Student: The target is an Smr domain-containing protein from the Bacteroidota/Chlorobiota group: MAYPRLTDDGRCVVLDLHGVRLAEARPLVLRVVAEAARRGRAQVRLIHGSSTTEPQGARPTIKRMLHEMLETGAFAPHITQALPLQNELLLALDLTATPDPRPIRLAECWPR

The starting design is a 72-residue minibinder: MSEETIREVRREIEEILRPFRKEVAELLREAKENIDNPEMLISILKMILLAAIHAISSIIRILRRAREEERQ

Computed backbone of the complex, before any changes:
Amino acid sequence: MAYPRLTDDGRCVVLDLHGVRLAEARPLVLRVVAEAARRGRAQVRLIHGSSTTEPQGARPTIKRMLHEMLETGAFAPHITQALPLQNELLLALDLTATPDPRPIRLAECWPR
Amino acid sequence: MSEETIREVRREIEEILRPFRKEVAELLREAKENIDNPEMLISILKMILLAAIHAISSIIRILRRAREEERQ
């Protein structure tokens, strides 16, 4: 099964980032969150693989990248609340946009 | 409202409620796993509240649209 994966049911957007390179993951995550907010979605789930099998402190992981993005305010324009979980980061989006029923597609958000 | 309009409104509302109930069930499972962590419980409850507000807002939008269609 190919990664990354994006699903959008009109309410919750799930972006599964397993195996994605950090350089590509950061801009992809930003575009997905912004598009989900623009289309009036309630929530984004950012699935980041488990880091329990990675060498400690040897290199950054997608989980670490997402937490740094959260701490530095990268999501702040779009979210009201974040919930870090073991295998994913949950973002509750601001409720300012009128829902757009068209599903978000990965190709629309993928960096060049 | 016609019977067809009522059926359509009911279906649209169920399409909101079904995923909302699933989301709440998942968050409640997380809360049970974190029963000894007050900060986590507060965060989970805020997520549930935000999900509910979004669901209610969506339902209100559906009902307003249906009322406007009847007035035309």
């Amino acid at each position: 099964m190919a990664y990354p994966r994006l699903t959008d049911d009109g309410r919750c957007v799930v972006l599964d980032l397993h195996g994605v390179r950090l350089a590509e993951a950061r801009p992809l995550v930003l575009r997905v969150v912004a598009e989900a907010a623009r289309r009036g979605r309630a929530q984004v789930r950012l699935i980041h693989g488990s880091s329990t099998t990675e060498p400690q402190g040897a290199r950054p992981t997608i989980k670490r990248m997402l937490h740094e993005m959260l701490e530095t305010g990268a999501f702040a324009p779009h979210i009201t609340q974040a919930l870090p979980l073991q295998n994913e980061l949950l973002l509750a989006l601001d409720l300012t946009a009128t829902p757009d029923p068209r599903p978000i597609r990965l190709a629309e958000c993928w960096p060049r | 409202m016609s019977e067809e309009t009522i059926r359509e409104v009911r279906r649209e509302i169920e399409e909101i409620l079904r995923p909302f109930r699933k989301e709440v069930a998942e968050l409640l499972r997380e809360a049970k796993e974190n029963i000894d962590n007050p900060e986590m419980l507060i965060s989970i409850l805020k997520m549930i509240l935000l999900a509910a507000i979004h669901a209610i807002s969506s339902i209100i939008r559906i009902l307003r649209r249906a009322r406007e269609e009847e007035r035309q």

Where do they meet?

Tutor: Two binder helices lie against target strands carrying Q81, L83, L90 and A92, and loops carrying R11 and L95. All structures and binding outcomes here are computed, with no experiments behind them.

Student: Binder M40, in the second helix, grazes target L83 and P84. How does M to K at position 40 affect affinity?

Tutor: Predicted affinity falls sharply, and no reliable pose emerges. A charge may be unwelcome beside these nonpolar residues.

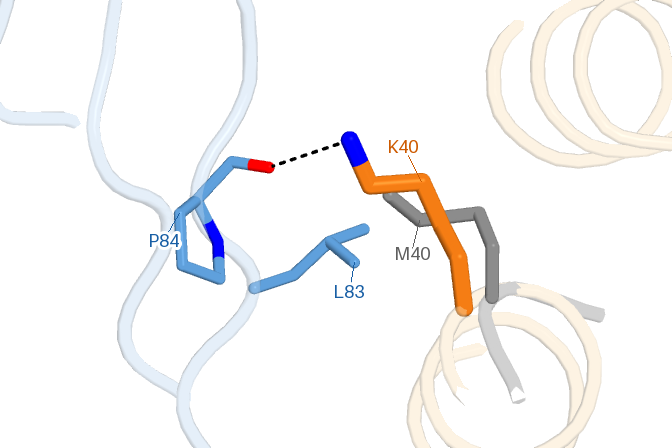
M to K at position 40 near target L83 and P84, with the old side chain gray, the new orange and target residues blue. The close-ups each come from a single predicted structure, whose polar contacts are dashed; a bond that most other predictions lack is treated as absent in the text.

Student: Binder S57 makes no lasting contact. How would you categorise S to K at position 57?

Tutor: Affinity-enhancing, by prediction. Lysine hydrogen-bonds to the backbone of target L95, probably thanks to its longer reach. This becomes the parent sequence.

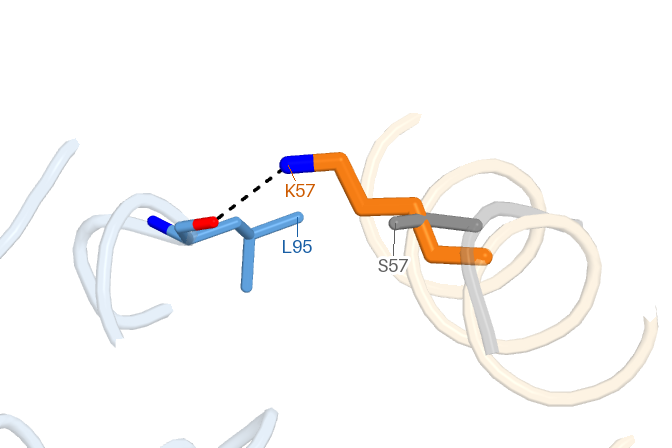
S to K at position 57, with target L95.

Student: Binder E23, in the first helix, salt-bridges target R11 and hydrogen-bonds to target Q43, while binder L50 rests on target A92. Would E to R at position 23 with L to V at position 50 bind less well?

Tutor: Yes, much less well in the model. Valine still meets A92 and arginine keeps the Q43 bond, but the salt bridge gives way to a like charge near target R45. Repulsion is plausible, though either substitution could contribute.

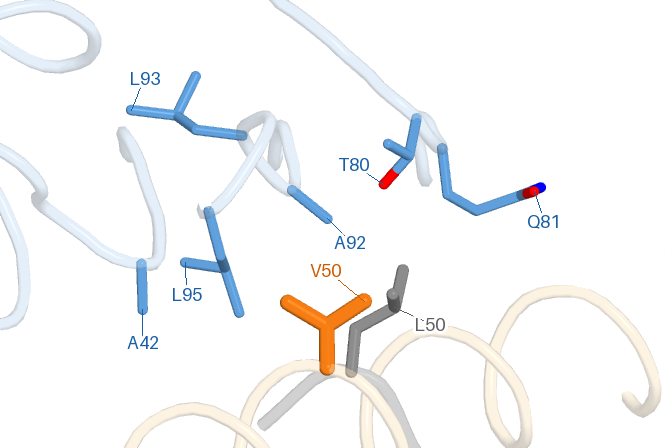
L to V at position 50, with target Q81, A92 and L95.

Student: Binder L27 brushes target L83 and L90, and binder K57 bonds to target L95. Is L to I at position 27 with K to W at position 57 better, worse or equivalent?

Tutor: A worse binder is predicted. Isoleucine packs against target L90, and tryptophan against L95 and A97. That packing may not repay the lost hydrogen bonds, including binder E23's to target Q43.

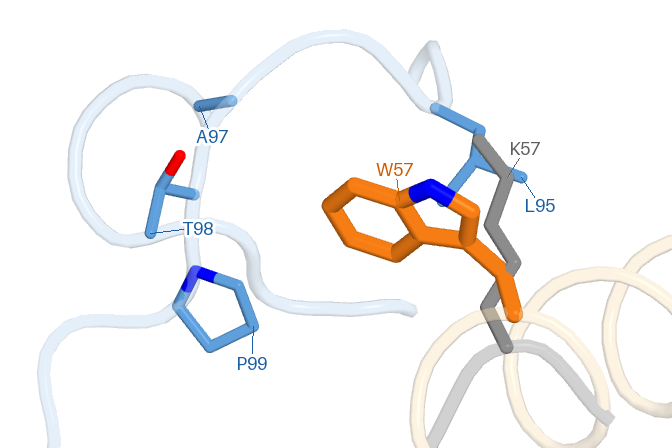
K to W at position 57, with target L95 and A97.

Student: Binder K46 lies against target Q81, and binder A51 just reaches target R11. Do K to E at position 46 and A to E at position 51 strengthen or weaken the complex?

Tutor: They weaken the modelled complex greatly. Binder E46 bonds to target Q81, and binder E51 to target R11 and Q43, but binder H54 and K57 lose their bonds to the target backbone. Shedding water from two carboxylates may also be costly.

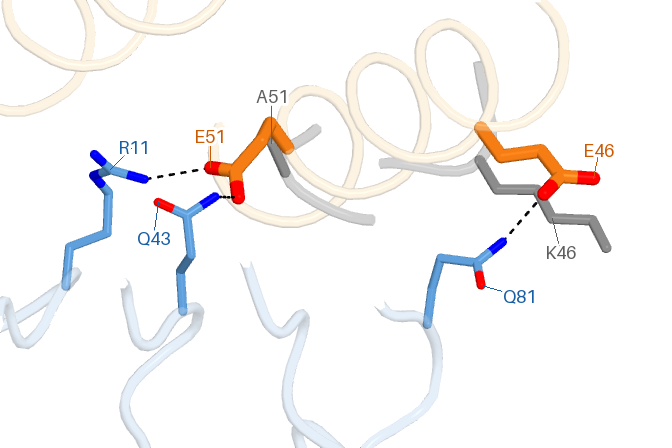
K to E at position 46 and A to E at position 51, with target R11, Q43 and Q81.

Student: Binder K57 bonds to target L95's backbone. Would ordering K to Y at position 57 give me a better binder?

Tutor: No, an equivalent one is expected, so lysine stays. Tyrosine packs against L95 instead, suggesting that either kind of contact can serve.

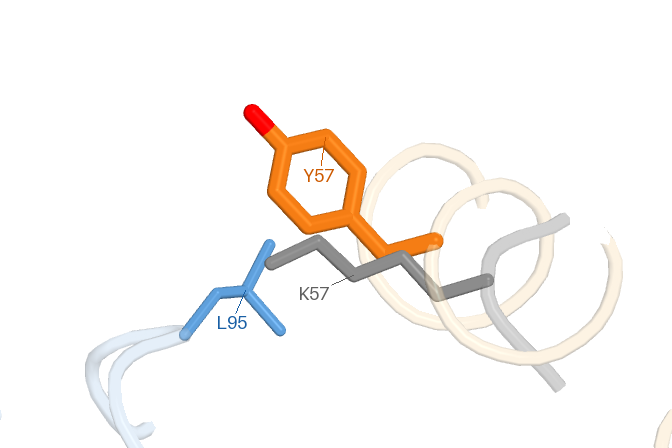
K to Y at position 57, with target L95.

Student: Binder R61 leans on target P99. What does R to H at position 61 do to affinity?

Tutor: Predicted affinity decreases. Histidine only skims target T98, and is probably too short to keep the P99 contact.

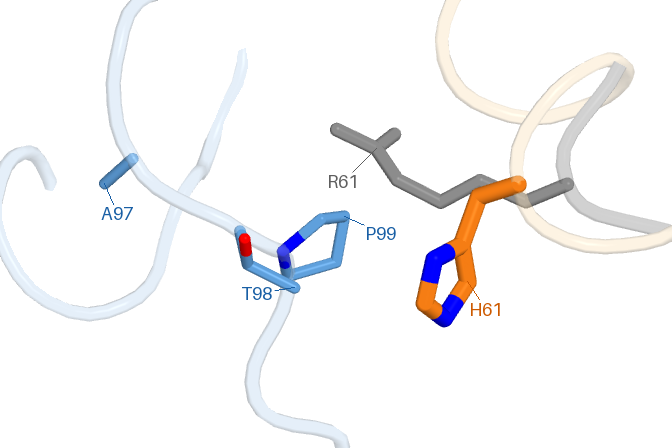
R to H at position 61, with target T98 and P99.

Student: Binder A51 hardly contacts target R11. Which category fits A to L at position 51?

Tutor: Strongly affinity-enhancing, as computed. Leucine packs against target A42 and Q43, apparently filling space that alanine leaves empty without adding charge. The binder's backbone at S43 and M47 also bonds to target Q81. This is the new parent sequence.

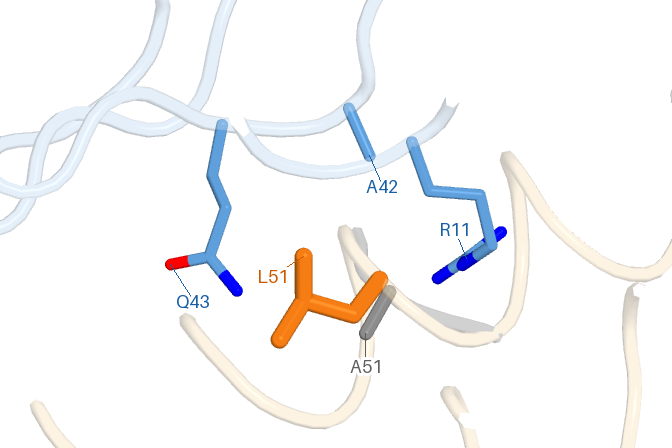
A to L at position 51, with target R11, A42 and Q43.

Student: Binder S58 has no regular target partner. Would S to R at position 58 bind less well?

Tutor: Yes, far less well, by prediction. The arginine sits near target R11, where repulsion probably disturbs the fit, and both backbone bonds to target Q81 disappear.

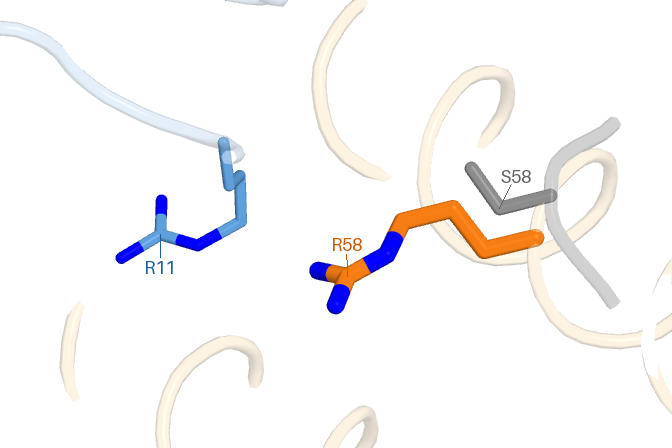
S to R at position 58, with target R11.

Student: Binder E23 forms a salt bridge with target R11. Is E to K at position 23 better, worse or equivalent?

Tutor: The prediction is much worse. Lysine pairs with target E88, but abandons R11 and approaches target R45. As with arginine here, positive charge seems ill suited to these basic neighbours.

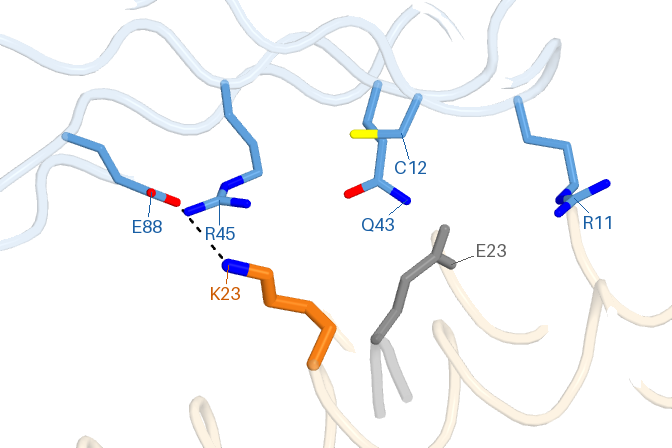
E to K at position 23, with target R11, R45 and E88.

Student: Starting from that same salt bridge, does E to Y at position 23 strengthen or weaken the complex?

Tutor: It weakens it in the model. Tyrosine hydrogen-bonds to target D9 and packs against target C12, which apparently cannot replace the charge pairing.

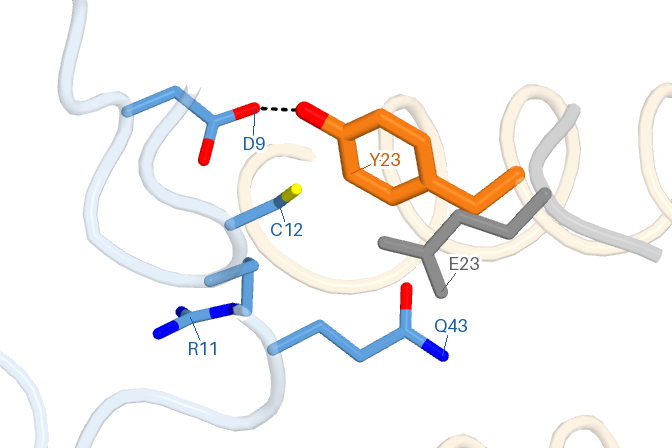
E to Y at position 23, with target D9, R11 and C12.

Student: Binder P19 touches target R11, and binder R61 touches target P99. Would ordering P to V at position 19 with R to K at position 61 get me a better binder?

Tutor: No, a far worse one is expected. The pose is too uncertain for contacts to explain why, or which substitution matters.

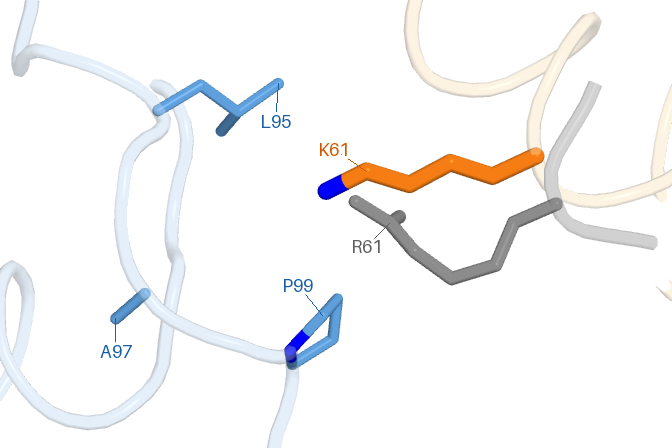
R to K at position 61, with target L95, A97 and P99.

Student: Binder S43 bonds through its backbone to target Q81. How does S to Q at position 43 affect affinity?

Tutor: Predicted affinity shows no discernible change, so serine stays. Glutamine keeps that bond and adds another to Q81, perhaps worth little because water competes for it.

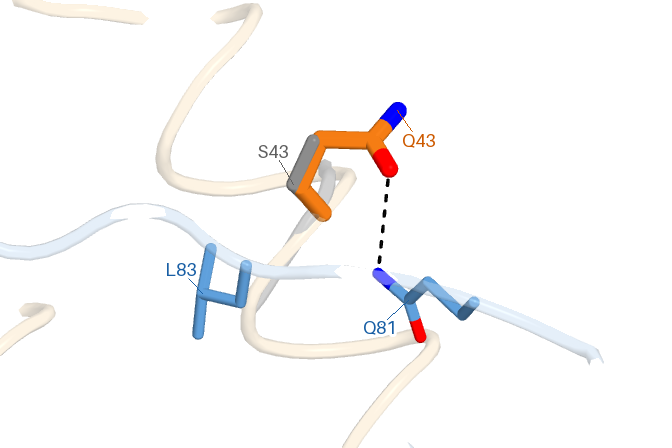
S to Q at position 43, with target Q81 and L83.

Student: Binder M47 contacts target L83, L90 and A92, with a backbone bond to Q81. Binder L50 contacts target Q81 and A92. How would you categorise M to F at position 47 with L to H at position 50?

Tutor: Predicted to be affinity-enhancing. Phenylalanine keeps methionine's contacts and also packs against target Q43, Q81 and L91. Histidine meets target A92 and L95 and bonds to the backbone of A42. Broader packing, the new bond or both may help. The pair joins the parent sequence.

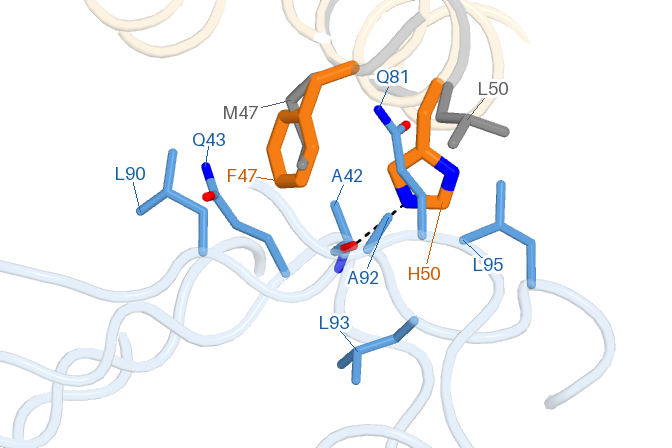
M to F at position 47 and L to H at position 50, with target A42, Q81, L90 and A92.

Student: Binder I44 sits against target L83, and binder L51 against target Q43. Would I to M at position 44 with L to M at position 51 bind less well?

Tutor: Yes, much less well, as modelled. Binder M44 still meets L83, but M51 scarcely reaches Q43, and the backbone bonds to target Q81 vanish. Flexible methionines may seat less firmly than branched side chains, though neither is tried alone.

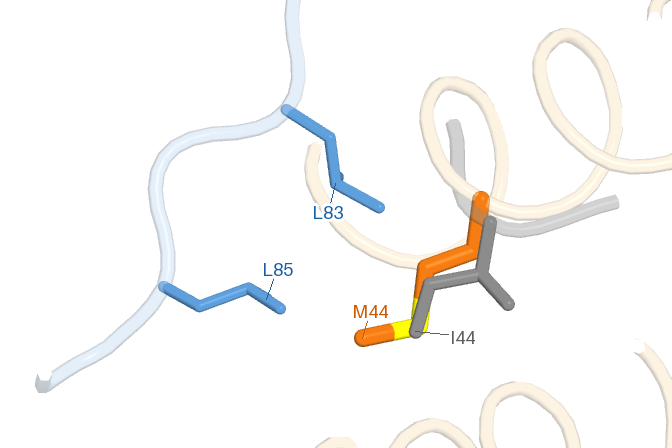
I to M at position 44, with target L83 and L85.

Student: Binder I53 packs against target L95. Is I to K at position 53 better, worse or equivalent?

Tutor: Equivalent in the prediction, so isoleucine stays. Lysine also touches L95, presumably through its hydrocarbon stem.

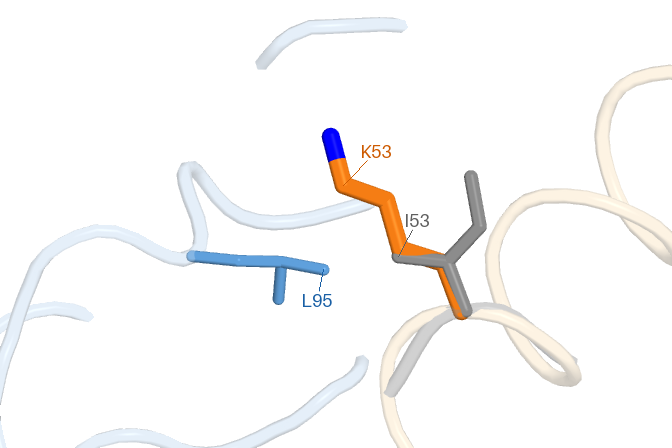
I to K at position 53, with target L95.

Student: Binder E23 still pairs with target R11. Does E to D at position 23 strengthen or weaken the complex?

Tutor: Neither, in the model, so glutamate stays. Aspartate keeps the salt bridge and bonds to target Q43, suggesting that charge matters more than length here.

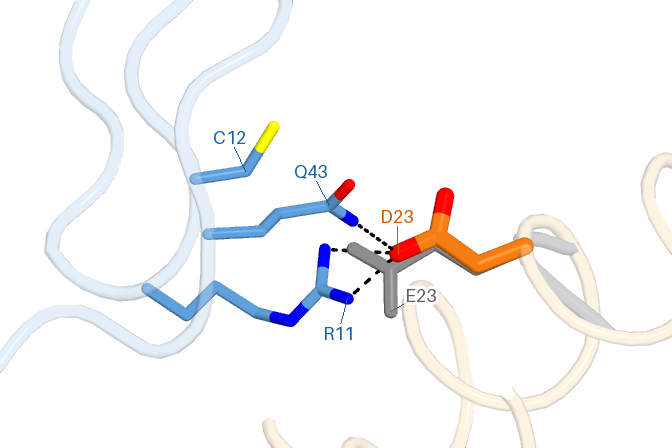
E to D at position 23, with target R11 and Q43.

Student: Which design comes out best?

Tutor: The one carrying F47, H50, L51 and K57, predicted with a confident interface to bind far better than the start: MSEETIREVRREIEEILRPFRKEVAELLREAKENIDNPEMLISILKFILHLAIHAIKSIIRILRRAREEERQ

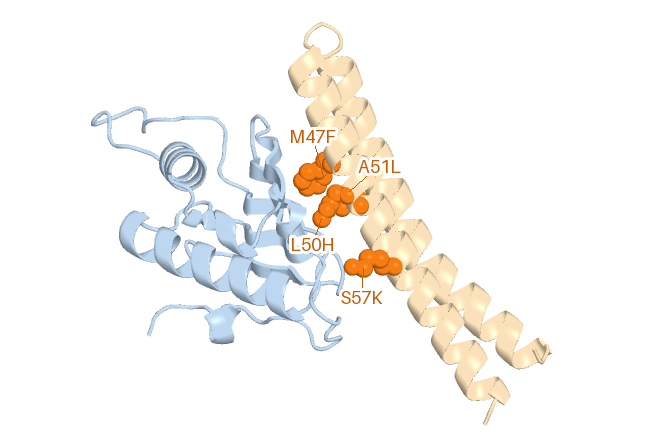
The final complex, with the target pale blue, the binder pale orange and substituted side chains as orange spheres.

Student: What does this target want from a binder?

Tutor: The predictions favor an acidic residue at binder position 23 facing target R11, and leucine at 51 against target Q43. They favor F47 over the target's nonpolar strand residues together with H50 bonding to its backbone. Toward the target's L95 loop, they favor lysine or tyrosine at binder position 57 and arginine at 61, while 53 accepts isoleucine or lysine. Binder I44 and H54 also carry contacts throughout.

They disfavor positive charge at binder positions 23, 40 and 58, tyrosine at 23 and histidine at 61, along with paired glutamates at 46 and 51 or paired methionines at 44 and 51.